Researcher: A lone tyrosine sits among the helices of this site on Mediator complex subunit 9 from Puccinia.

The target sequence is: MQSAADQFLDSLEVPTPDQILIQLNESKEKLRDTESILKVLQEAMETTKQLPEGGDKEVLIKELQSNINRQKLLLERESVKLSVKEEYMKNVMKMGGNVGNSAGSQDE

The starting minibinder is: SEMSKDELKAVIKLYIDAGKLLFIIVDGKGSDKAKKEVKKRAKKIAKDIEKDKSISPEIKEILVKQFKKTAKNPAEGSRRGMFVVERIIDKY

In silico complex, binder last:
């Protein structure tokens, strides 16, 4: 009987170098978007801290801090993915040089 | 369900380690020496994953199986392993 782990592994397709170039560009965009969202959240936190004590101020601060922490983890995650994929592409170039088609680099 | 913070950090480290296995194969030009080194490292990684209490049983089973496959076929496994870990990061 095939386990869920075997199904996960069997469903994996290793991306081509052209697909990895597309993924690199998507990672760069995701990093930029995540940085922008984090900046907005940090500004909202500073504004919220200036509110009068009472009401929902503490709840808002906790929710903002939770979202900030989530964006920082996402940023770390996407940064490592980008770094590893960039090194992968450098190593692919060492193995065989240009494999004859540079159209993928145009699409990035 | 989402991974815990500790689990995510462990899996991110494994992503880096998986990439290093590929770099060993590439730097060694697929030599038997490079394959032997990757085999040794993949076995150790699989054992370390089995002991890591921060990794959930579902994810642990996937990762252990992948790194055991890498130990059996270092060239193919080192290429696949990085993307297996990436999919876990993306899915969870």
């Amino acid at each position: 009987m095939q386990s869920a782990a075997d199904q996960f592994l069997d469903s994996l397709e290793v991306p081509t170098p052209d697909q990895i170039l597309i993924q690199l560009n998507e990672s760069k965009e995701k990093l930029r978007d995540t940085e922008s969202i984090l900046k907005v959240l940090q500004e909202a936190m500073e504004t919220t801290k200036q509110l009068p004590e009472g009401g929902d101020k503490e709840v808002l601060i906790k929710e903002l801090q939770s979202n900030i922490n989530r964006q920082k983890l996402l940023l770390e995650r996407e940064s490592v993915k980008l770094s590893v994929k960039e090194e992968y592409m450098k190593n692919v170039m060492k193995m065989g040089g240009n494999v004859g088609n540079s159209a993928g680099s145009q699409d990035e | 369900s989402e991974m815990s913070k500790d689990e995510l950090k462990a899996v991110i480290k494994l992503y880096i380690d998986a990439g290093k296995l590929l770099f060993i194969i590439v730097d060694g030009k697929g030599s038997d020496k490079a394959k032997k080194e990757v085999k040794k490292r993949a076995k150790k990684i699989a054992k370390d994953i089995e002991k890591d209490k921060s990794i959930s049983p579902e994810i642990k089973e996937i990762l252990v199986k992948q790194f055991k496959k890498t130990a059996k076929n270092p060239a193919e496994g080192s290429r696949r392993g990085m993307f297996v870990v990436e999919r876990i990061i993306d899915k969870y």

Modeller: All structures and outcomes here are computed, so real binding may differ. Mutated residues are the binder's, and those they touch are the target's. Each step starts from the parent, the best design so far, and only improvements carry forward.

Researcher: Take tryptophan in place of Lys69, which grazes Leu9 and Asp10. Does it bind less or more avidly than the parent?

Modeller: Equally avidly, by prediction. The tryptophan finds no lasting contact, so its bulk probably goes unused.

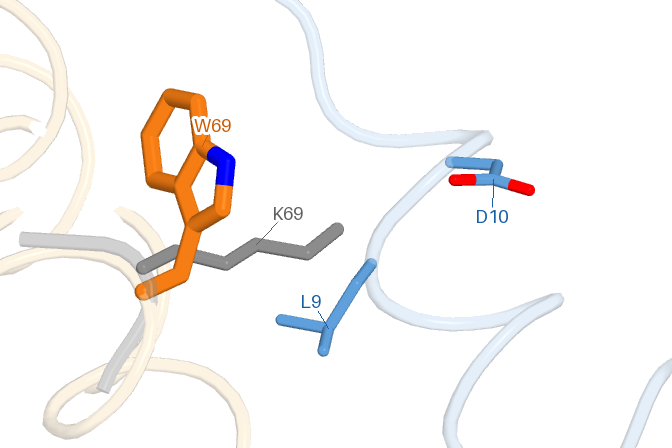
Tryptophan (orange) in place of Lys69 (gray), with target Leu9 and Asp10 (blue). Throughout, dashed lines are the polar contacts of just the one model drawn; the text follows the consensus of the predictions, so the two can differ.

Researcher: Arginine in place of Phe83, which rests against Leu12, Val14, Pro15, Ile20 and that tyrosine, Tyr88: keep or toss?

Modeller: Predicted binding is unaffected, so the parent stays. Arginine retains only Pro15, but new contacts elsewhere, including a hydrogen bond from binder Arg79 to Pro15's backbone, may compensate.

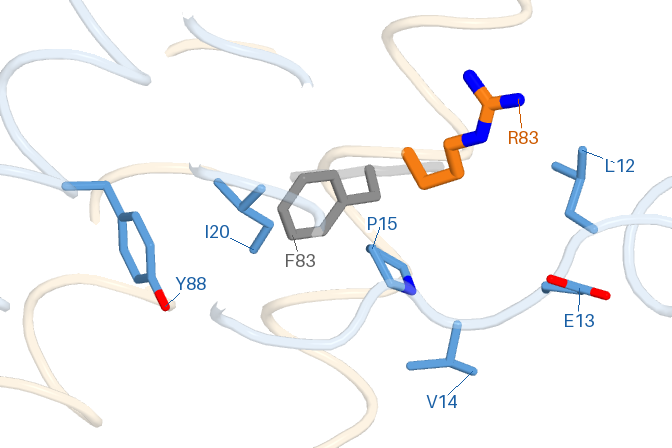
Arginine in place of Phe83, with target Leu12, Val14, Pro15, Ile20 and Tyr88.

Researcher: Would aspartate in place of Lys5, which has no stable contact, bind weaker or stronger?

Modeller: Much stronger, the prediction says, making this the parent. Asp5 forms a salt bridge with Arg70 and touches Leu73, while binder Met3 gains a backbone hydrogen bond to Arg70. Reversing the charge beside that arginine probably anchors the binder's first helix.

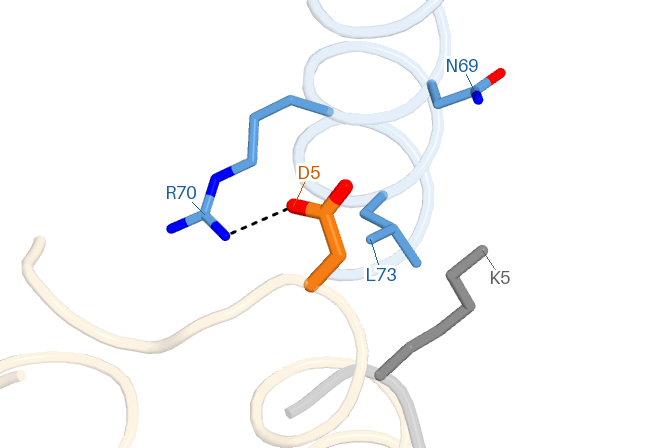
Aspartate in place of Lys5, with target Arg70 and Leu73.

Researcher: Is binding lost with asparagine in place of Val26, which touches Asn91?

Modeller: No, it's predicted to be preserved. Asparagine meets Asn91 too, and this polar partner seems to accept either.

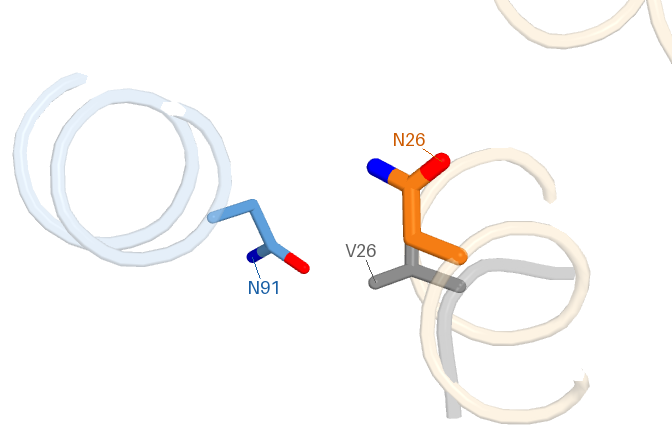
Asparagine in place of Val26, with target Asn91.

Researcher: Take leucine in place of both Met3, whose backbone bonds to Arg70, and Tyr15, which lies on Val80, Lys81 and Val84. Less avid, or more?

Modeller: About equally avid, as modelled. Those contacts all persist, plausibly because the backbone bond needs no particular side chain and leucine covers the same patch as tyrosine.

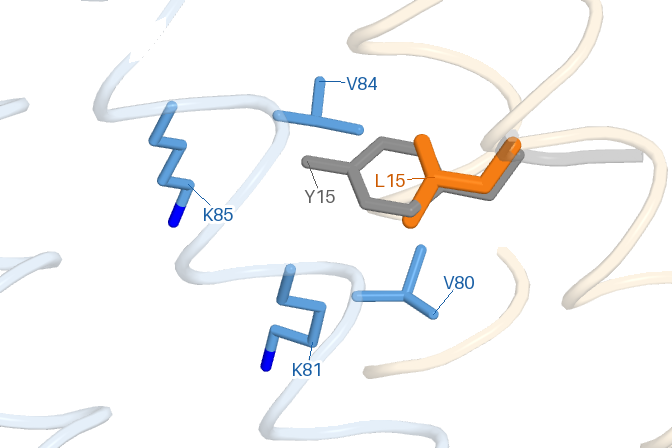
Leucine in place of Tyr15, with target Val80, Lys81 and Val84.

Researcher: Isoleucine in place of Asp5, which pairs with Arg70, plus valine in place of Ile88, which touches Phe8: keep or toss?

Modeller: Toss; predicted binding worsens sharply. Valine still reaches Phe8, and Ile5 lies against Arg70 and Leu73 without a salt bridge. That loss is the likely cause, though neither mutation is isolated.

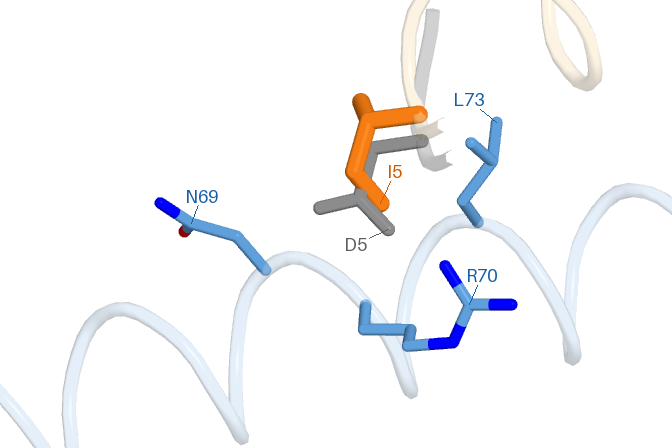
Isoleucine in place of Asp5, with target Arg70 and Leu73.

Researcher: Would aspartate in place of Glu86, salt-bridged to Lys85, bind weaker or stronger?

Modeller: Stronger, by prediction, and it carries forward. The bridge remains, and binder Phe23 gains contact with Tyr88. The shorter acid may let the helices settle together better.

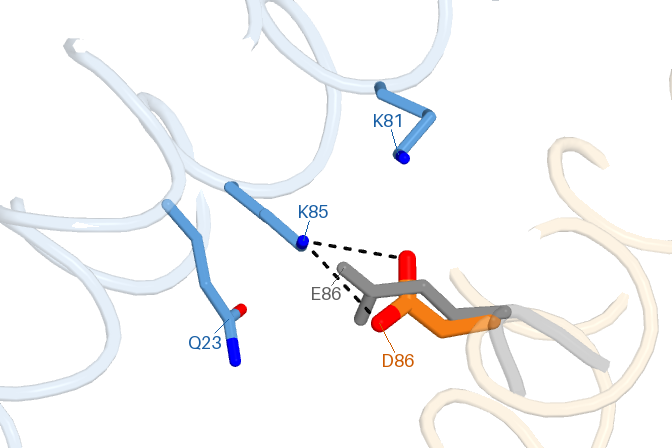
Aspartate in place of Glu86, with target Lys81 and Lys85.

Researcher: Is binding lost with serine in place of Arg87, which touches Phe8 and Leu12 and hydrogen-bonds to Ser11?

Modeller: No, it's expected to hold. Serine keeps only Phe8, suggesting that arginine's hydrogen bonds add little overall.

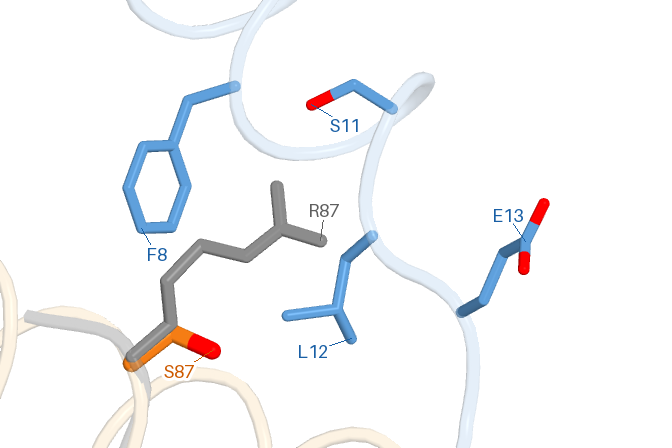
Serine in place of Arg87, with target Phe8, Ser11 and Leu12.

Researcher: Take phenylalanine in place of Asp5, Arg70's partner, with leucine in place of Tyr15, on Val80, Lys81 and Val84. Less avid, or more?

Modeller: Far less avid, as computed. Phe5 touches Asn69, Arg70 and Leu73 but offers no charge. Leu15 keeps its contacts and is tolerated in the earlier pairing, which points to the missing salt bridge.

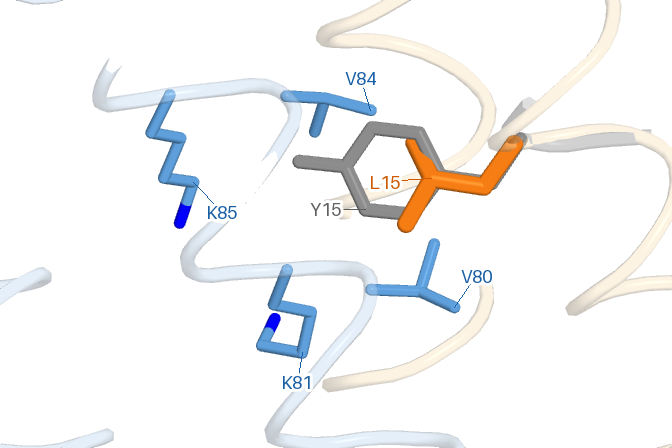
Leucine in place of Tyr15, with target Val80, Lys81 and Val84.

Researcher: Arginine in place of Leu8, which skims Arg70, Leu73, Leu74 and Arg77, plus leucine in place of Glu61, on Ala5: keep or toss?

Modeller: Toss; modelled binding is much worse. Leu61 still touches Ala5, but Arg8 sits near Arg70 and Arg77, and binder Met3 loses its bond to Arg70. Charge repulsion is plausible, although Leu61 may contribute.

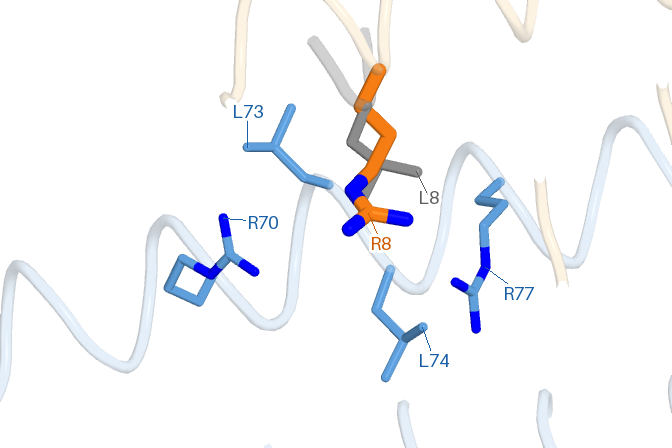
Arginine in place of Leu8, with target Arg70, Leu73 and Arg77.

Researcher: Would glutamate in place of Arg79, hydrogen-bonded to Tyr88, with leucine in place of Ile89, against Arg77, bind weaker or stronger?

Modeller: Stronger, by prediction, so both join the parent. Glu79 keeps the hydrogen bond and nestles against Val14, Tyr88 and Val99, while Leu89 stays on Arg77. Fuller packing may explain the gain, but neither mutation can take sole credit.

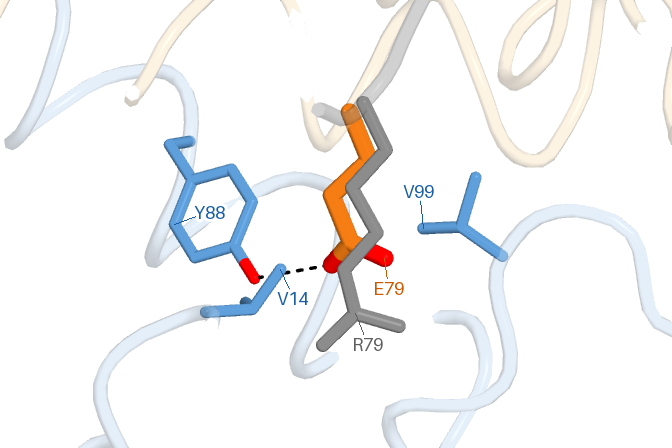
Glutamate in place of Arg79, with target Val14, Tyr88 and Val99.

Researcher: Is binding lost with aspartate in place of Asn73, a loop residue without a regular partner?

Modeller: No, predicted binding is preserved, probably because aspartate makes no lasting contact either.

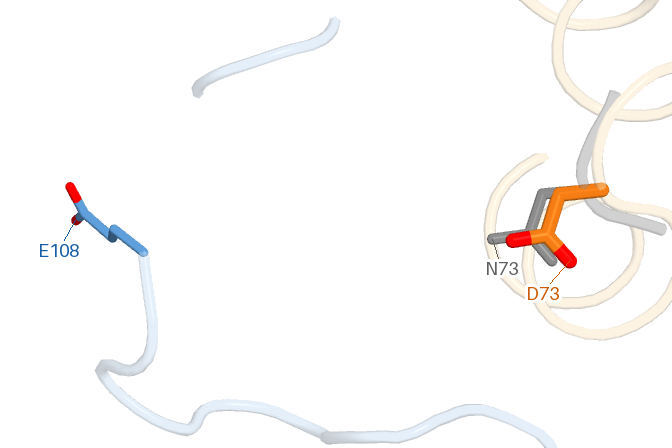
Aspartate in place of Asn73, with target Glu108.

Researcher: Does phenylalanine in place of Ile12, which sits against Glu76, Arg77 and Val80, bind less or more avidly?

Modeller: Less avidly, as modelled. The ring gains Leu73 but gives up Val80, suggesting that the smaller, branched side chain fits better between these helices.

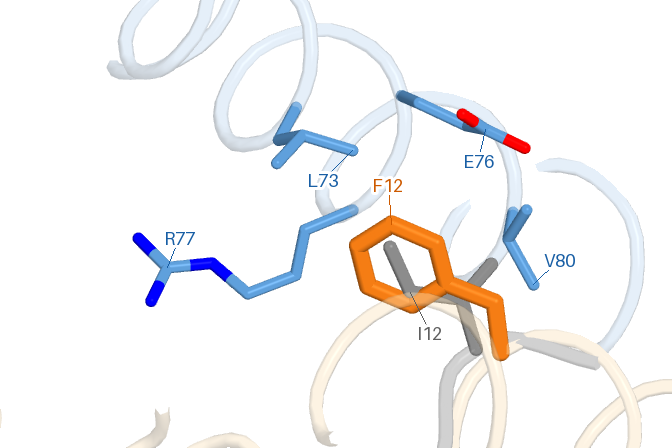
Phenylalanine in place of Ile12, with target Leu73, Glu76, Arg77 and Val80.

Researcher: Glutamate in place of Lys35, which has no firm contact, plus lysine in place of Phe83, amid Leu12, Val14, Pro15, Ile20 and Tyr88: keep or toss?

Modeller: Toss; expected binding falls steeply. Glu35 finds no partner, and Lys83 only brushes Leu12 and Glu13. Lost hydrophobic packing may matter, but an earlier parent tolerates arginine here, so the cause could also involve the changed surroundings or Glu35.

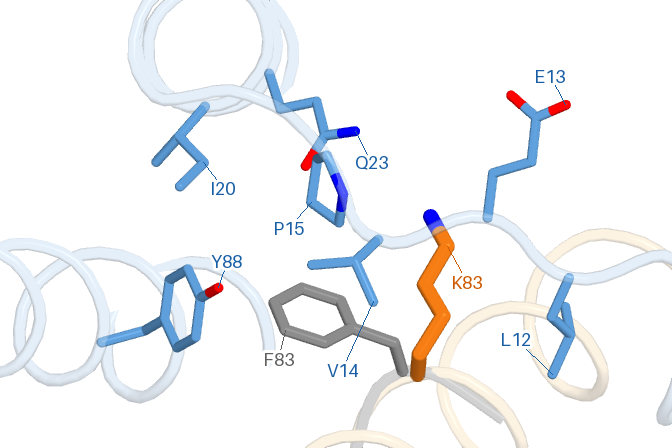
Lysine in place of Phe83, with target Leu12, Glu13, Val14, Pro15, Ile20 and Tyr88.

Researcher: Would aspartate in place of Phe23, which leans on Glu87 and Tyr88, bind weaker or stronger?

Modeller: Probably neither; the predictions are roughly equal. A new hydrogen bond to Asn91 may offset the lost packing and the like charge near Glu87.

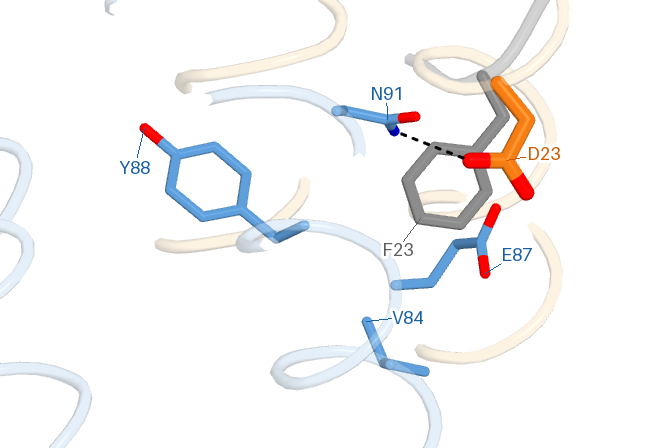
Aspartate in place of Phe23, with target Glu87, Tyr88 and Asn91.

Researcher: Is binding lost with asparagine in place of that same Phe23, on Glu87 and Tyr88?

Modeller: No, it's computed to hold. Asparagine also bonds to Asn91, so a ring seems optional here.

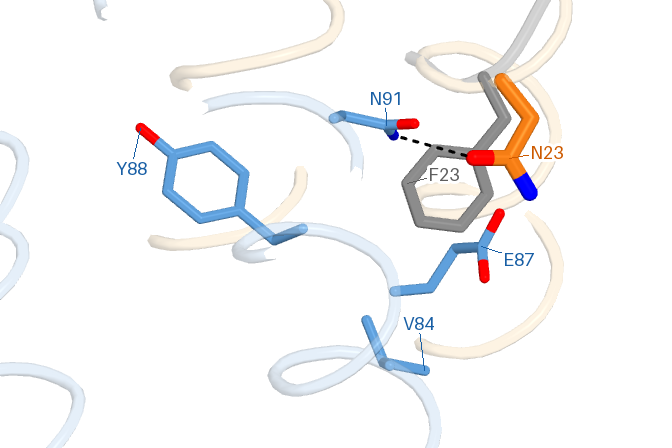
Asparagine in place of Phe23, with target Glu87, Tyr88 and Asn91.

Researcher: Does tyrosine in place of Lys9, which touches Leu73, bind less or more avidly?

Modeller: Equally avidly, by prediction. Tyrosine stays on Leu73. Binder Lys13 gains a salt bridge to Glu76 while binder Glu2 loses one to Arg70, perhaps an even trade.

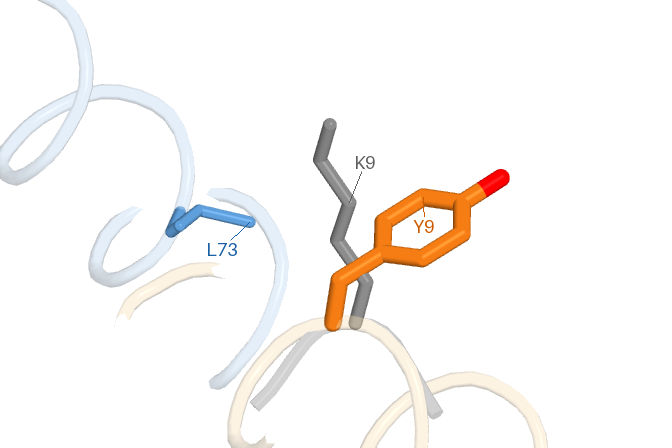
Tyrosine in place of Lys9, with target Leu73.

Researcher: Which design ranks best overall?

Modeller: The one carrying Asp5, Glu79, Asp86 and Leu89. It is predicted to bind far better than the start, with a confidently modelled interface.

Its sequence is: SEMSDDELKAVIKLYIDAGKLLFIIVDGKGSDKAKKEVKKRAKKIAKDIEKDKSISPEIKEILVKQFKKTAKNPAEGSERGMFVVDRILDKY

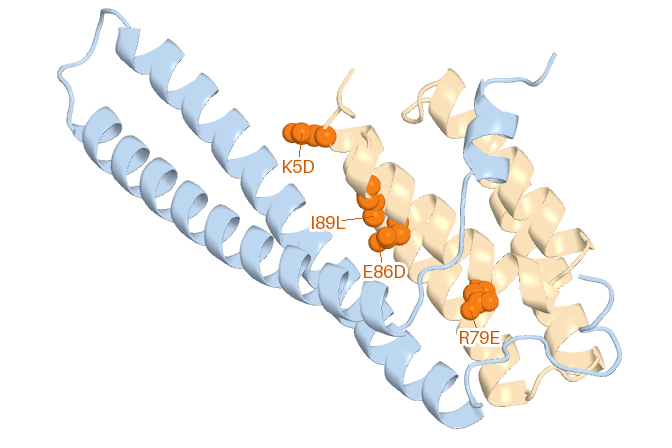
The final complex, with the target pale blue, the binder pale orange and side chains that differ from the start as orange spheres.

Researcher: What does this target want from a binder?

Modeller: The predictions favor acids facing the target's basic residues, above all binder Asp5 beside Arg70. At binder position 86, near Lys81 and Lys85, aspartate does better than glutamate. Binder Glu79, against Tyr88, and Leu89, against Arg77, are favored as a pair.

For packing, they favor isoleucine over phenylalanine at binder position 12, where it reaches Val80. Binder Phe83 covers the hydrophobic cluster around Leu12 and Tyr88, though the evidence that it is required is mixed. Binder positions 9, 15, 23, 26 and 87 touch the target yet tolerate the replacements tried.

They argue against a hydrophobic residue at binder position 5 and, more tentatively, against arginine at position 8 or lysine at position 83, each seen only alongside a second mutation.